# Fitting a helical minibinder to SUS1

A phenylalanine sits just past a loop in the target, offering its aromatic ring to several binder side chains at once. The target is the transcription and mRNA export factor SUS1 from *Meyerozyma guilliermondii*, and its partner is a two-helix, 84-residue minibinder.

Target sequence: MSQDELDQIRAKIQDHLISSGNYELINKQLKLKLYENGWYDKVGQLATTELQQEDNKNLTFERLYAMVKPQAESMVPDEVRQEIMTRIREYLEDVIQ

Starting binder: SAEDEAEAKKLQEEIKELLKKMAKKWKEVEEAEKAGDKKKAKKAKAELNKLIEKIKKKLIPLGMVVLFMKLFNGVVNKVIFGVN

Computed backbone of the complex, before any changes:
């Protein structure tokens, strides 16, 4: 199977999940679980702390993103990560059969 | 998705503009402090904190969009194409 054929299949599956509302639903579930587990607050405090540092007066976006992204990703509880991945997998498998 | 990628790019550009404003405000704080102008320094610090809150409010949704796209694409690749 060519790379172009794989890309077309991926796009069709993504379009189906988006048009069915499942992409949005799972995205909302992730946001809710991150809020409930304090992720929103922890990432917000991390960002505030870094932005208030004197060394960061001329901080670029790239530097800010590099400081925050890995820590924000590590703050996602494994339980939440796996639950959301399972939900995505279940809907994807129902679409593909 | 293309919509998520567009949203992420928009948030990134907004944060870049706010960071430029923050750098200018930091300079105003430092100048007021060196001049001993407590009133001016307090006002500039309040404005700086408002900019920081604006950046925070955009950085959090950017992180959520990027995180979800990463999880979604990872599962799609694993299930459909057998790649991690």
């Amino acid at each position: 199977m060519s790379q172009d054929e794989l890309d077309q299949i991926r796009a069709k599956i993504q379009d189906h999940l988006i048009s069915s509302g499942n992409y949005e639903l799972i995205n909302k579930q992730l946001k809710l679980k991150l809020y409930e587990n304090g992720w929103y607050d922890k990432v917000g405090q991390l960002a505030t702390t870094e932005l208030q540092q004197e060394d960061n007066k001329n901080l670029t976006f790239e530097r800010l993103y590099a400081m925050v992204k890995p820590q924000a990703e590590s703050m996602v509880p494994d339980e939440v990560r796996q639950e959301i991945m399972t939900r995505i997998r279940e809907y994807l498998e129902d679409v593909i059969q | 998705s293309a919509e998520d990628e567009a949203e992420a790019k928009k948030l990134q550009e907004e944060i870049k503009e706010l960071l430029k404003k923050m750098a200018k405000k930091w300079k105003e704080v430092e100048e007021a402090e060196k001049a001993g102008d407590k009133k001016k320094a307090k006002k500039a610090k309040a404005e700086l904190n408002k900019l920081i809150e604006k950046i925070k409010k955009k950085l959090i949704p950017l992180g959520m969009v990027v995180l979800f796209m990463k999880l979604f694409n990872g599962v799609v690749n694993k299930v459909i194409f057998g790649v991690n």

Every structure and outcome here comes from computation, with nothing measured at the bench. Mutations always belong to the binder, and the residues they contact belong to the target. Each design is built on and compared with the baseline, the best so far, which changes only where stated.

## 1. Position 22

Problem: Binder Met22 rests against target Leu51. Could p.Met22Phe give a tighter hold?

Solution: No, the predicted hold stays similar. The ring keeps Leu51 and reaches Asn56, apparently adding little.

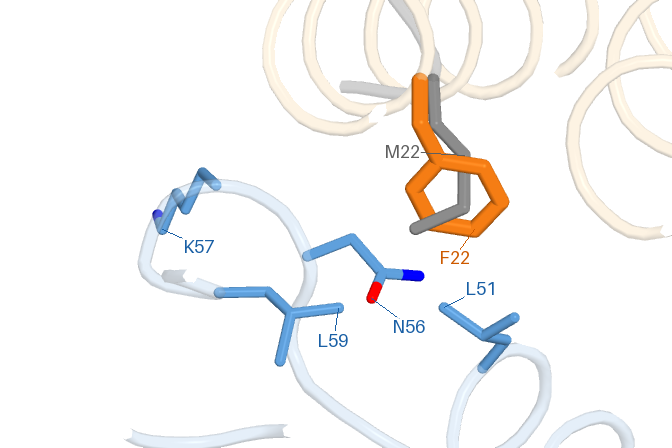
Binder p.Met22Phe near Leu51 and Asn56, with the old side chain gray, the new orange and target residues blue. These views use one predicted model apiece and draw its polar contacts as dashes; the text counts only contacts that most of the models share.

## 2. Positions 8, 19, 55 and 70

Problem: Binder Ala8 has no steady partner, Leu19 touches Phe61 and Leu64, Ile55 meets Leu51, and Lys70 pairs with Glu73. Which way, if any, would p.Ala8Ile, p.Leu19Ala, p.Ile55Leu and p.Lys70Asn move binding?

Solution: Downward, in the prediction. Ala19 touches only Leu59, Leu55 adds Leu64, and Asn70 trades a salt bridge for a hydrogen bond. Their effects cannot be separated.

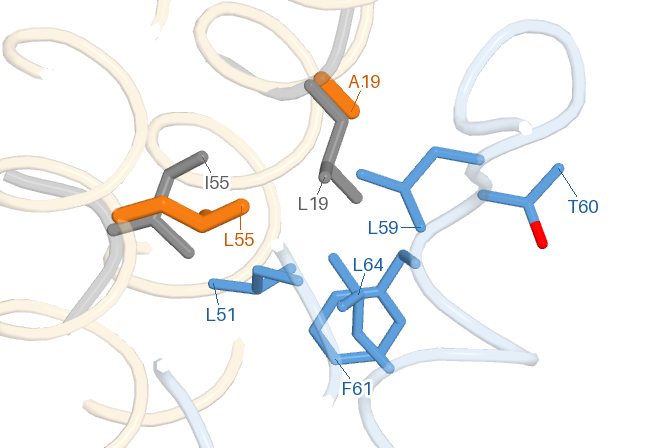
Mutations p.Leu19Ala and p.Ile55Leu near target Leu51, Phe61 and Leu64.

## 3. Positions 16, 26, 68 and 72

Problem: Binder Lys16 pairs with Glu62, Trp26 touches Lys57, and Phe68 and Phe72 share Tyr23. What happens with p.Lys16Glu, p.Trp26Arg, p.Phe68His and p.Phe72Leu?

Solution: Predicted binding deteriorates sharply. The Glu62 salt bridge disappears, His68 loses Ile26, and Leu72 loses Tyr23 and Ile88. Thinner hydrophobic packing may contribute.

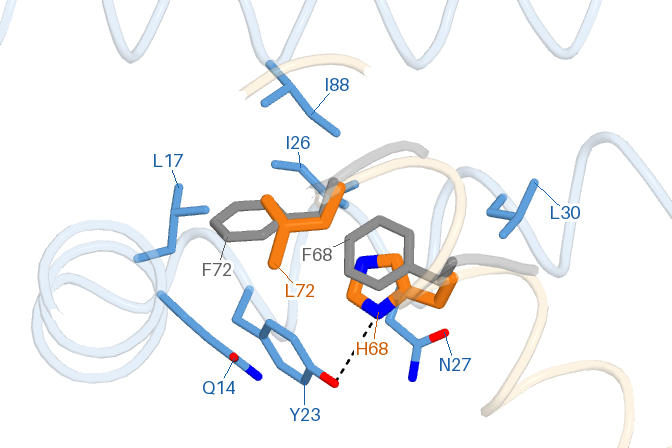
Mutations p.Phe68His and p.Phe72Leu near target Tyr23, Ile26 and Ile88.

## 4. Positions 12, 60, 70 and 72

Problem: Binder Gln12 touches Phe61, Ile60 meets Tyr40, Lys70 pairs with Glu73, and Phe72 lies against Leu17. Could p.Gln12Glu, p.Ile60Val, p.Lys70Asn and p.Phe72Leu tighten the hold?

Solution: No, the modelled hold loosens. Leu72 keeps its partners, but Glu12 sits near negative Glu62 and Asn70 gives up the salt bridge, suggesting an electrostatic cost.

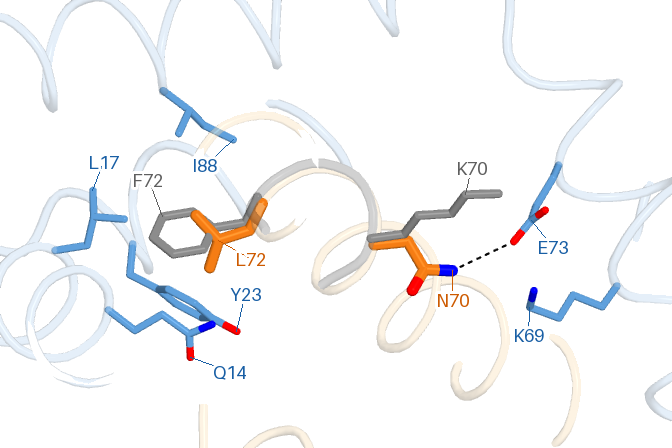
Mutations p.Phe72Leu and p.Lys70Asn near target Leu17, Tyr23 and Glu73.

## 5. Position 56

Problem: Binder Lys56 lies over Gly44. In what direction, if any, would p.Lys56Tyr move binding?

Solution: Steeply downward, by prediction. Tyr56 still touches only Gly44. A rigid ring may fit this helix surface less well than flexible lysine.

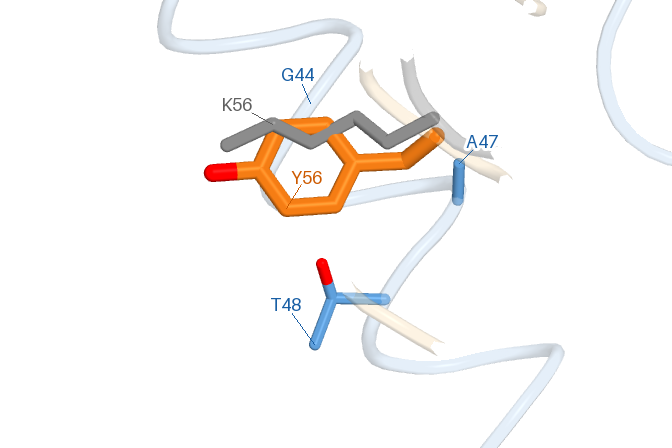
Mutation p.Lys56Tyr beside target Gly44, Ala47 and Thr48.

## 6. Position 16

Problem: Binder Lys16 touches Phe61 and pairs with Glu62. What happens with p.Lys16Met?

Solution: Binding is expected to deteriorate. Met16 keeps Phe61 without the salt bridge, but contacts also change elsewhere, leaving the cause uncertain.

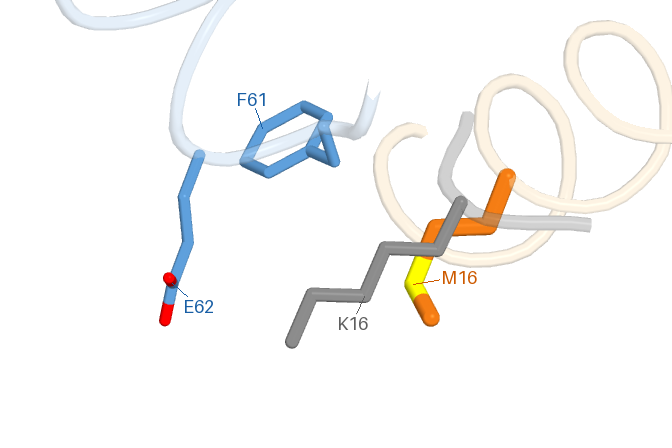
Mutation p.Lys16Met beside target Phe61 and Glu62.

## 7. Position 19

Problem: Binder Leu19 nestles against Phe61 and Leu64. Could p.Leu19Tyr tighten the hold?

Solution: No, the computed hold stays similar. The binder adopts a different pose, where a hydrogen bond from Tyr19 to the Leu59 backbone may offset lost packing.

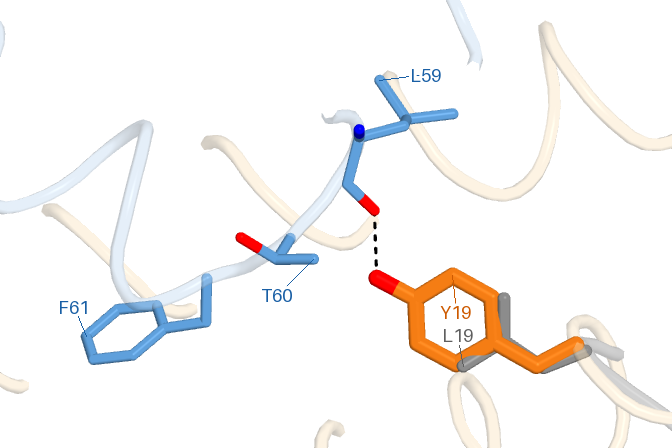
Mutation p.Leu19Tyr near target Leu59 and Phe61, with the old binder laid onto the new pose.

## 8. Position 52

Problem: Binder Ile52 contacts Thr48, Leu51 and Gln52. Which way, if any, would p.Ile52Leu move binding?

Solution: Downward, as modelled. Leu52 keeps the same partners, so its contacts do not explain the drop.

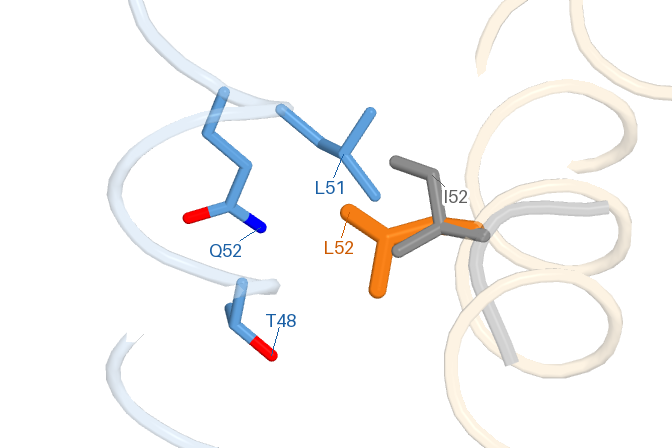
Mutation p.Ile52Leu beside target Thr48, Leu51 and Gln52.

## 9. Positions 22, 26, 68 and 75

Problem: Binder Met22 touches Leu51, Trp26 meets Lys57, Phe68 lies along Tyr23, and Val75 reaches Met85, Ile88 and Arg89. What happens with p.Met22Ile, p.Trp26Arg, p.Phe68His and p.Val75Ala?

Solution: Predicted binding stays level. Packing thins, perhaps balanced by new hydrogen bonds from His68 to Tyr23 and Asn27, and from Arg26 to the target's loop backbone.

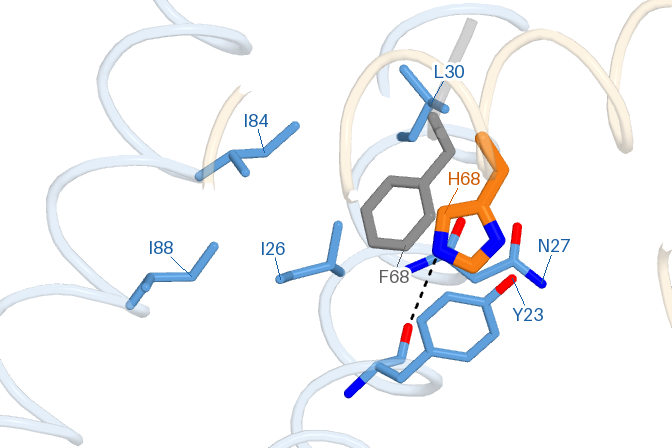
Mutation p.Phe68His near target Tyr23 and Asn27.

## 10. Position 22

Problem: Binder Met22 touches Leu51, near the end of a target helix. Could p.Met22Lys tighten the hold?

Solution: Yes, the predicted hold is slightly tighter, and this becomes the baseline. Lysine's carbon chain keeps Leu51 while its amine hydrogen-bonds to the Leu51 and Asn56 backbones, probably satisfying exposed carbonyls.

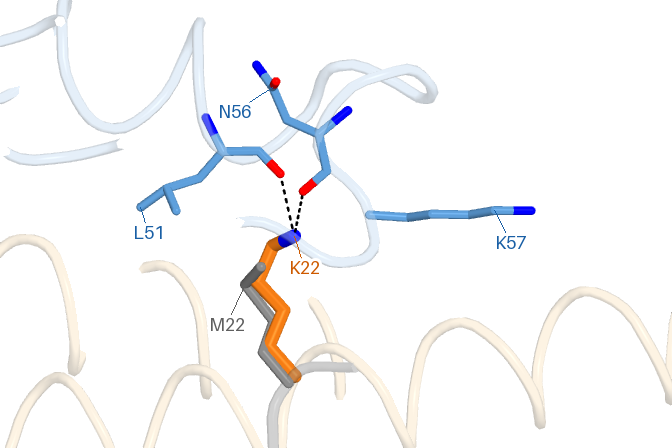
Mutation p.Met22Lys near target Leu51, Asn56 and Lys57.

## 11. Position 12

Problem: Binder Gln12 leans on Phe61. In what direction, if any, would p.Gln12Phe move binding?

Solution: Far downward, in the prediction. Phe12 touches Phe61 and Glu62, but the pose shifts, suggesting the ring is hard to accommodate.

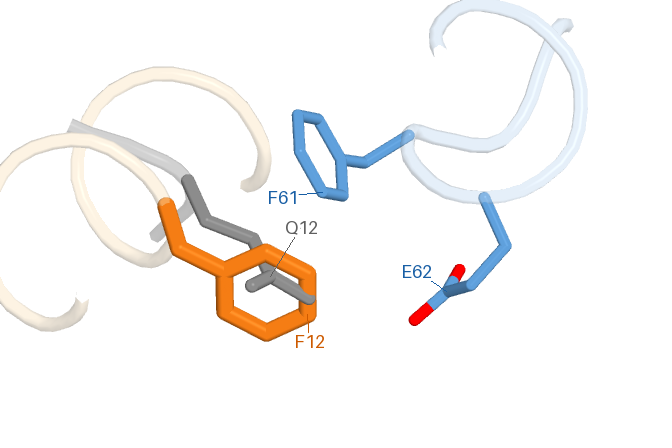
Mutation p.Gln12Phe beside target Phe61 and Glu62.

## 12. Positions 16, 22, 71 and 75

Problem: Binder Lys16 pairs with Glu62, Lys22 bonds to the target backbone, and Leu71 and Val75 share Met85. What happens with p.Lys16Glu, p.Lys22Ile, p.Leu71Ile and p.Val75Ala?

Solution: Binding is expected to stay level. Both lysines' polar links vanish and the pose shifts. Ile71 now meets Leu30 and Val76, possibly compensating.

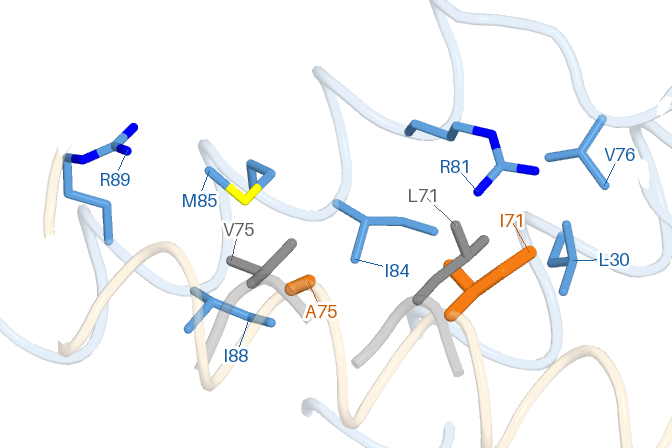
Mutations p.Leu71Ile and p.Val75Ala near target Leu30, Val76 and Met85.

## 13. Positions 16, 60, 68 and 75

Problem: Binder Lys16 pairs with Glu62, Ile60 touches Tyr40 and Gly44, Phe68 spans Tyr23 to Leu30, and Val75 meets Met85, Ile88 and Arg89. Could p.Lys16Glu, p.Ile60Val, p.Phe68His and p.Val75Ala tighten the hold?

Solution: Yes, the modelled hold tightens, and all four enter the baseline. In a shifted pose, His68 retains the ring's packing while hydrogen-bonding to the Tyr23 and Asn27 backbones, and Val60 reaches Val43. These gains may outweigh Ala75's shorter reach and Glu16's proximity to Glu62, though no mutation earns individual credit.

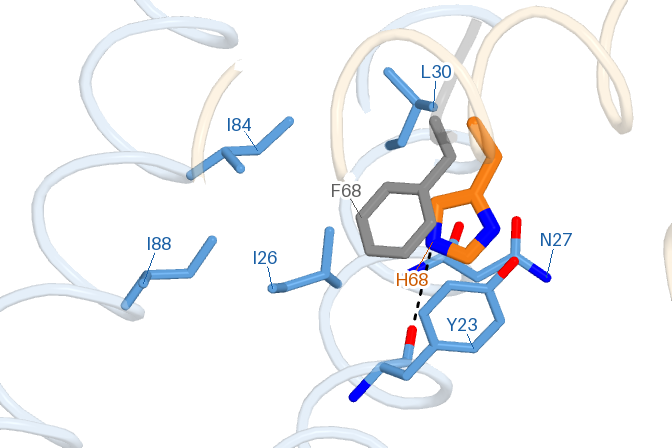
Mutation p.Phe68His among target Tyr23, Ile26, Asn27 and Leu30.

## 14. Positions 12, 19, 22 and 52

Problem: Binder Gln12 and Leu19 share Phe61, while Lys22 and Ile52 share Leu51. Which way, if any, would p.Gln12Glu, p.Leu19Ala, p.Lys22Val and p.Ile52Leu move binding?

Solution: Sharply downward, by prediction. The binder cannot be placed reliably, so contacts offer no explanation.

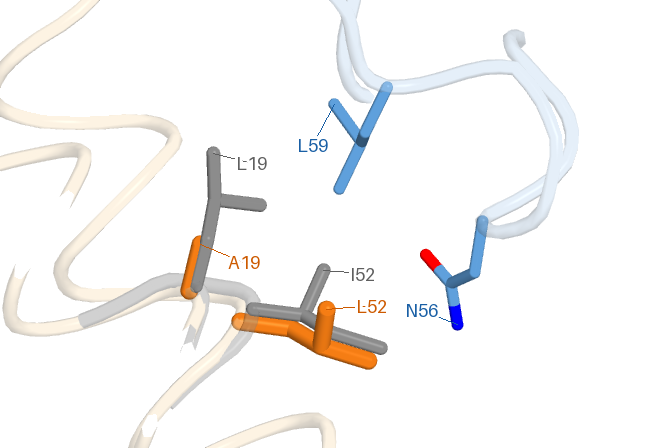
Mutations p.Ile52Leu and p.Leu19Ala with target Asn56 and Leu59, the old binder laid onto the new pose.

## 15. Positions 15, 52, 64 and 70

Problem: Binder Ile15 touches Phe61, Ile52 meets Gln52, Met64 contacts Leu30 and Leu34, and Lys70 pairs with Glu73. What happens with p.Ile15Leu, p.Ile52Val, p.Met64Gln and p.Lys70Tyr?

Solution: Computed binding stays level. Leu15 keeps Phe61, but the other contacts just named fade. A hydrogen bond from Gln64 to Asn27 may partly compensate.

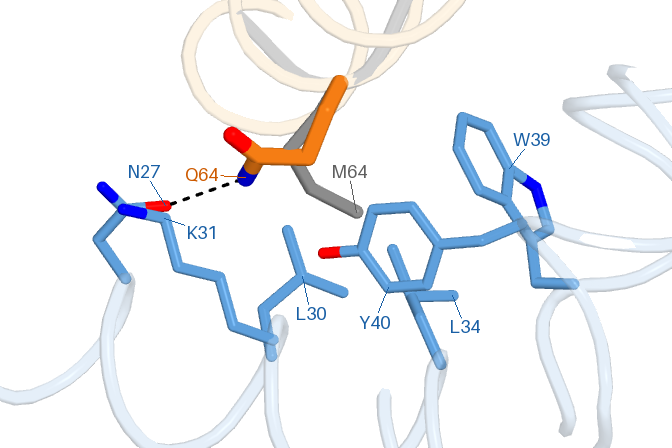
Mutation p.Met64Gln near target Asn27, Leu34 and Trp39.

## 16. Positions 1, 22, 76 and 77

Problem: Binder Ser1 touches Tyr23, Lys22 bonds to Leu51 and Asn56, Val76 meets Gln14, and Asn77 bonds to Arg10. Could p.Ser1Val, p.Lys22Glu, p.Val76Leu and p.Asn77Glu tighten the hold?

Solution: No, the predicted hold is far looser, although Leu76 gains packing and Glu77 forms a salt bridge with Arg10. Glu22 cannot donate hydrogen bonds to backbone carbonyls, one plausible contributor.

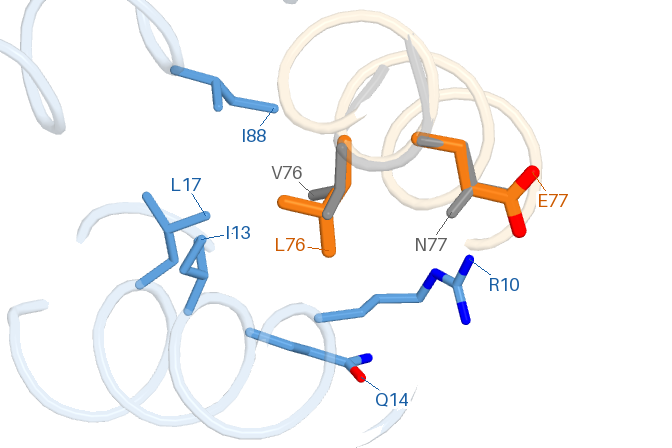
Mutations p.Val76Leu and p.Asn77Glu near target Arg10, Ile13 and Gln14.

## 17. Positions 2, 3, 55 and 63

Problem: Binder Ala2 and Glu3 lack steady partners, Ile55 touches Leu51, and Gly63 grazes Trp39. Which way, if any, would p.Ala2Arg, p.Glu3Gly, p.Ile55Val and p.Gly63Leu move binding?

Solution: Slightly upward, as modelled, and all four join the baseline. Of these, only Leu63 gains partners: Tyr65, Val68 and Lys69. It plausibly fills space glycine leaves empty, though it is not tested alone.

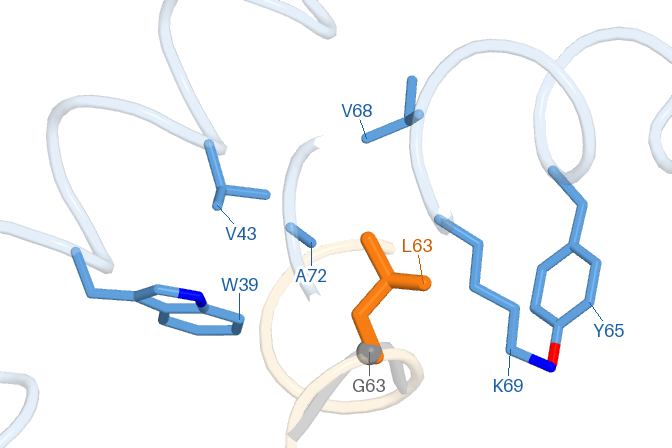
Mutation p.Gly63Leu near target Tyr65, Val68 and Lys69.

## 18. Positions 30, 44, 52 and 60

Problem: Binder Glu30 pairs with Lys57, Ala44 has no steady partner, Ile52 touches Thr48, and Val60 meets Tyr40 and Val43. What happens with p.Glu30Lys, p.Ala44Leu, p.Ile52Leu and p.Val60Ile?

Solution: Predicted binding stays level. Leu52 loses Thr48 and Ile60 loses Val43, perhaps offset by new salt bridges from binder Lys30 to Glu54 and binder Arg2 to Asp15.

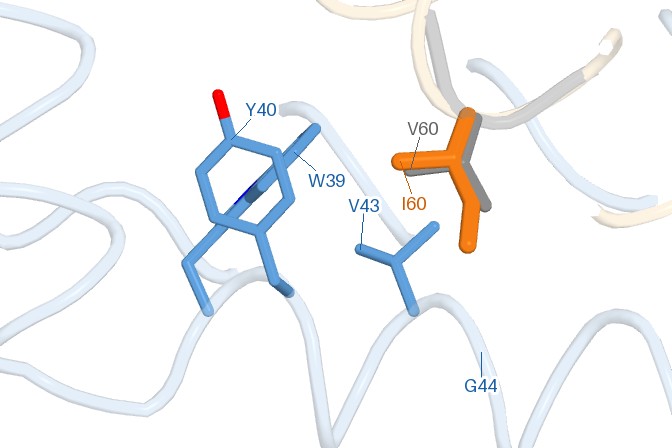
Mutation p.Val60Ile near target Tyr40 and Val43.

## 19. Position 60

Problem: Binder Val60 sits against Tyr40 and Val43. Could p.Val60Thr tighten the hold?

Solution: No, the expected hold stays similar. Thr60 loses Tyr40 but keeps Val43, probably because its shape resembles valine's.

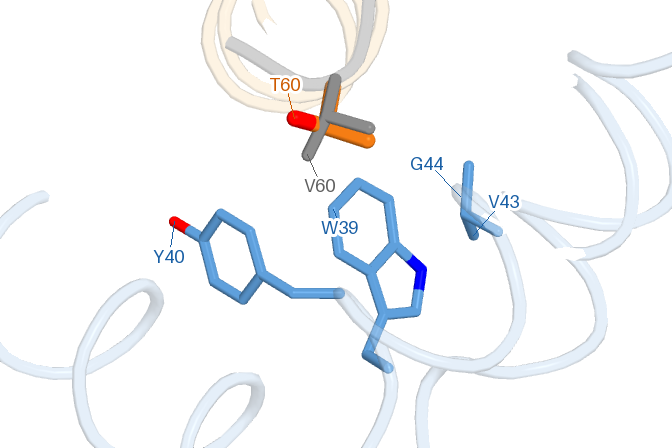
Mutation p.Val60Thr near target Tyr40 and Val43.

## What SUS1 wants from a binder

Design 17 is the overall best, with far better predicted binding than the start. It carries p.Ala2Arg, p.Glu3Gly, p.Lys16Glu, p.Met22Lys, p.Ile55Val, p.Ile60Val, p.Gly63Leu, p.Phe68His and p.Val75Ala.

Final binder: SRGDEAEAKKLQEEIEELLKKKAKKWKEVEEAEKAGDKKKAKKAKAELNKLIEKVKKKLVPLLMVVLHMKLFNGAVNKVIFGVN

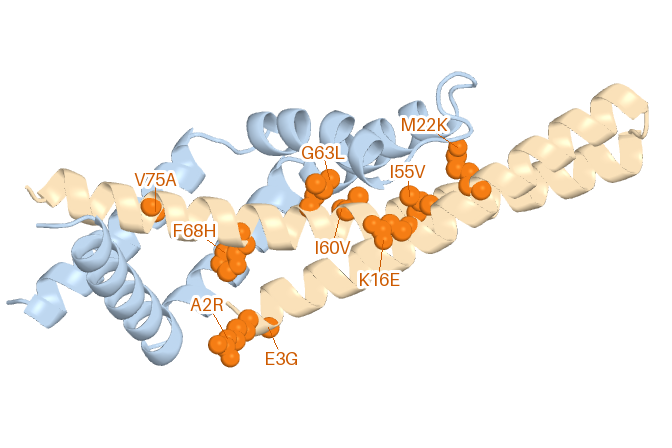
The final complex, with the target pale blue, the binder pale orange and side chains that differ from the start as orange spheres.

On the binder's first helix, the predictions favor Gln12 and aliphatic residues at 15 and 19 around target Phe61, plus a lysine at 22 that can both pack and donate hydrogen bonds to the target backbone.

On the second, they favor branched Ile52, flexible Lys56 and a largely hydrophobic face including Val60, Leu63 and Phe72, with His68 combining ring packing and hydrogen bonds. Support for that face comes mostly from grouped mutations.

The predictions argue against phenylalanine at binder position 12, tyrosine at 56, methionine at 16 and leucine at 52, each costly alone, and less certainly against glutamate at 12 or 22.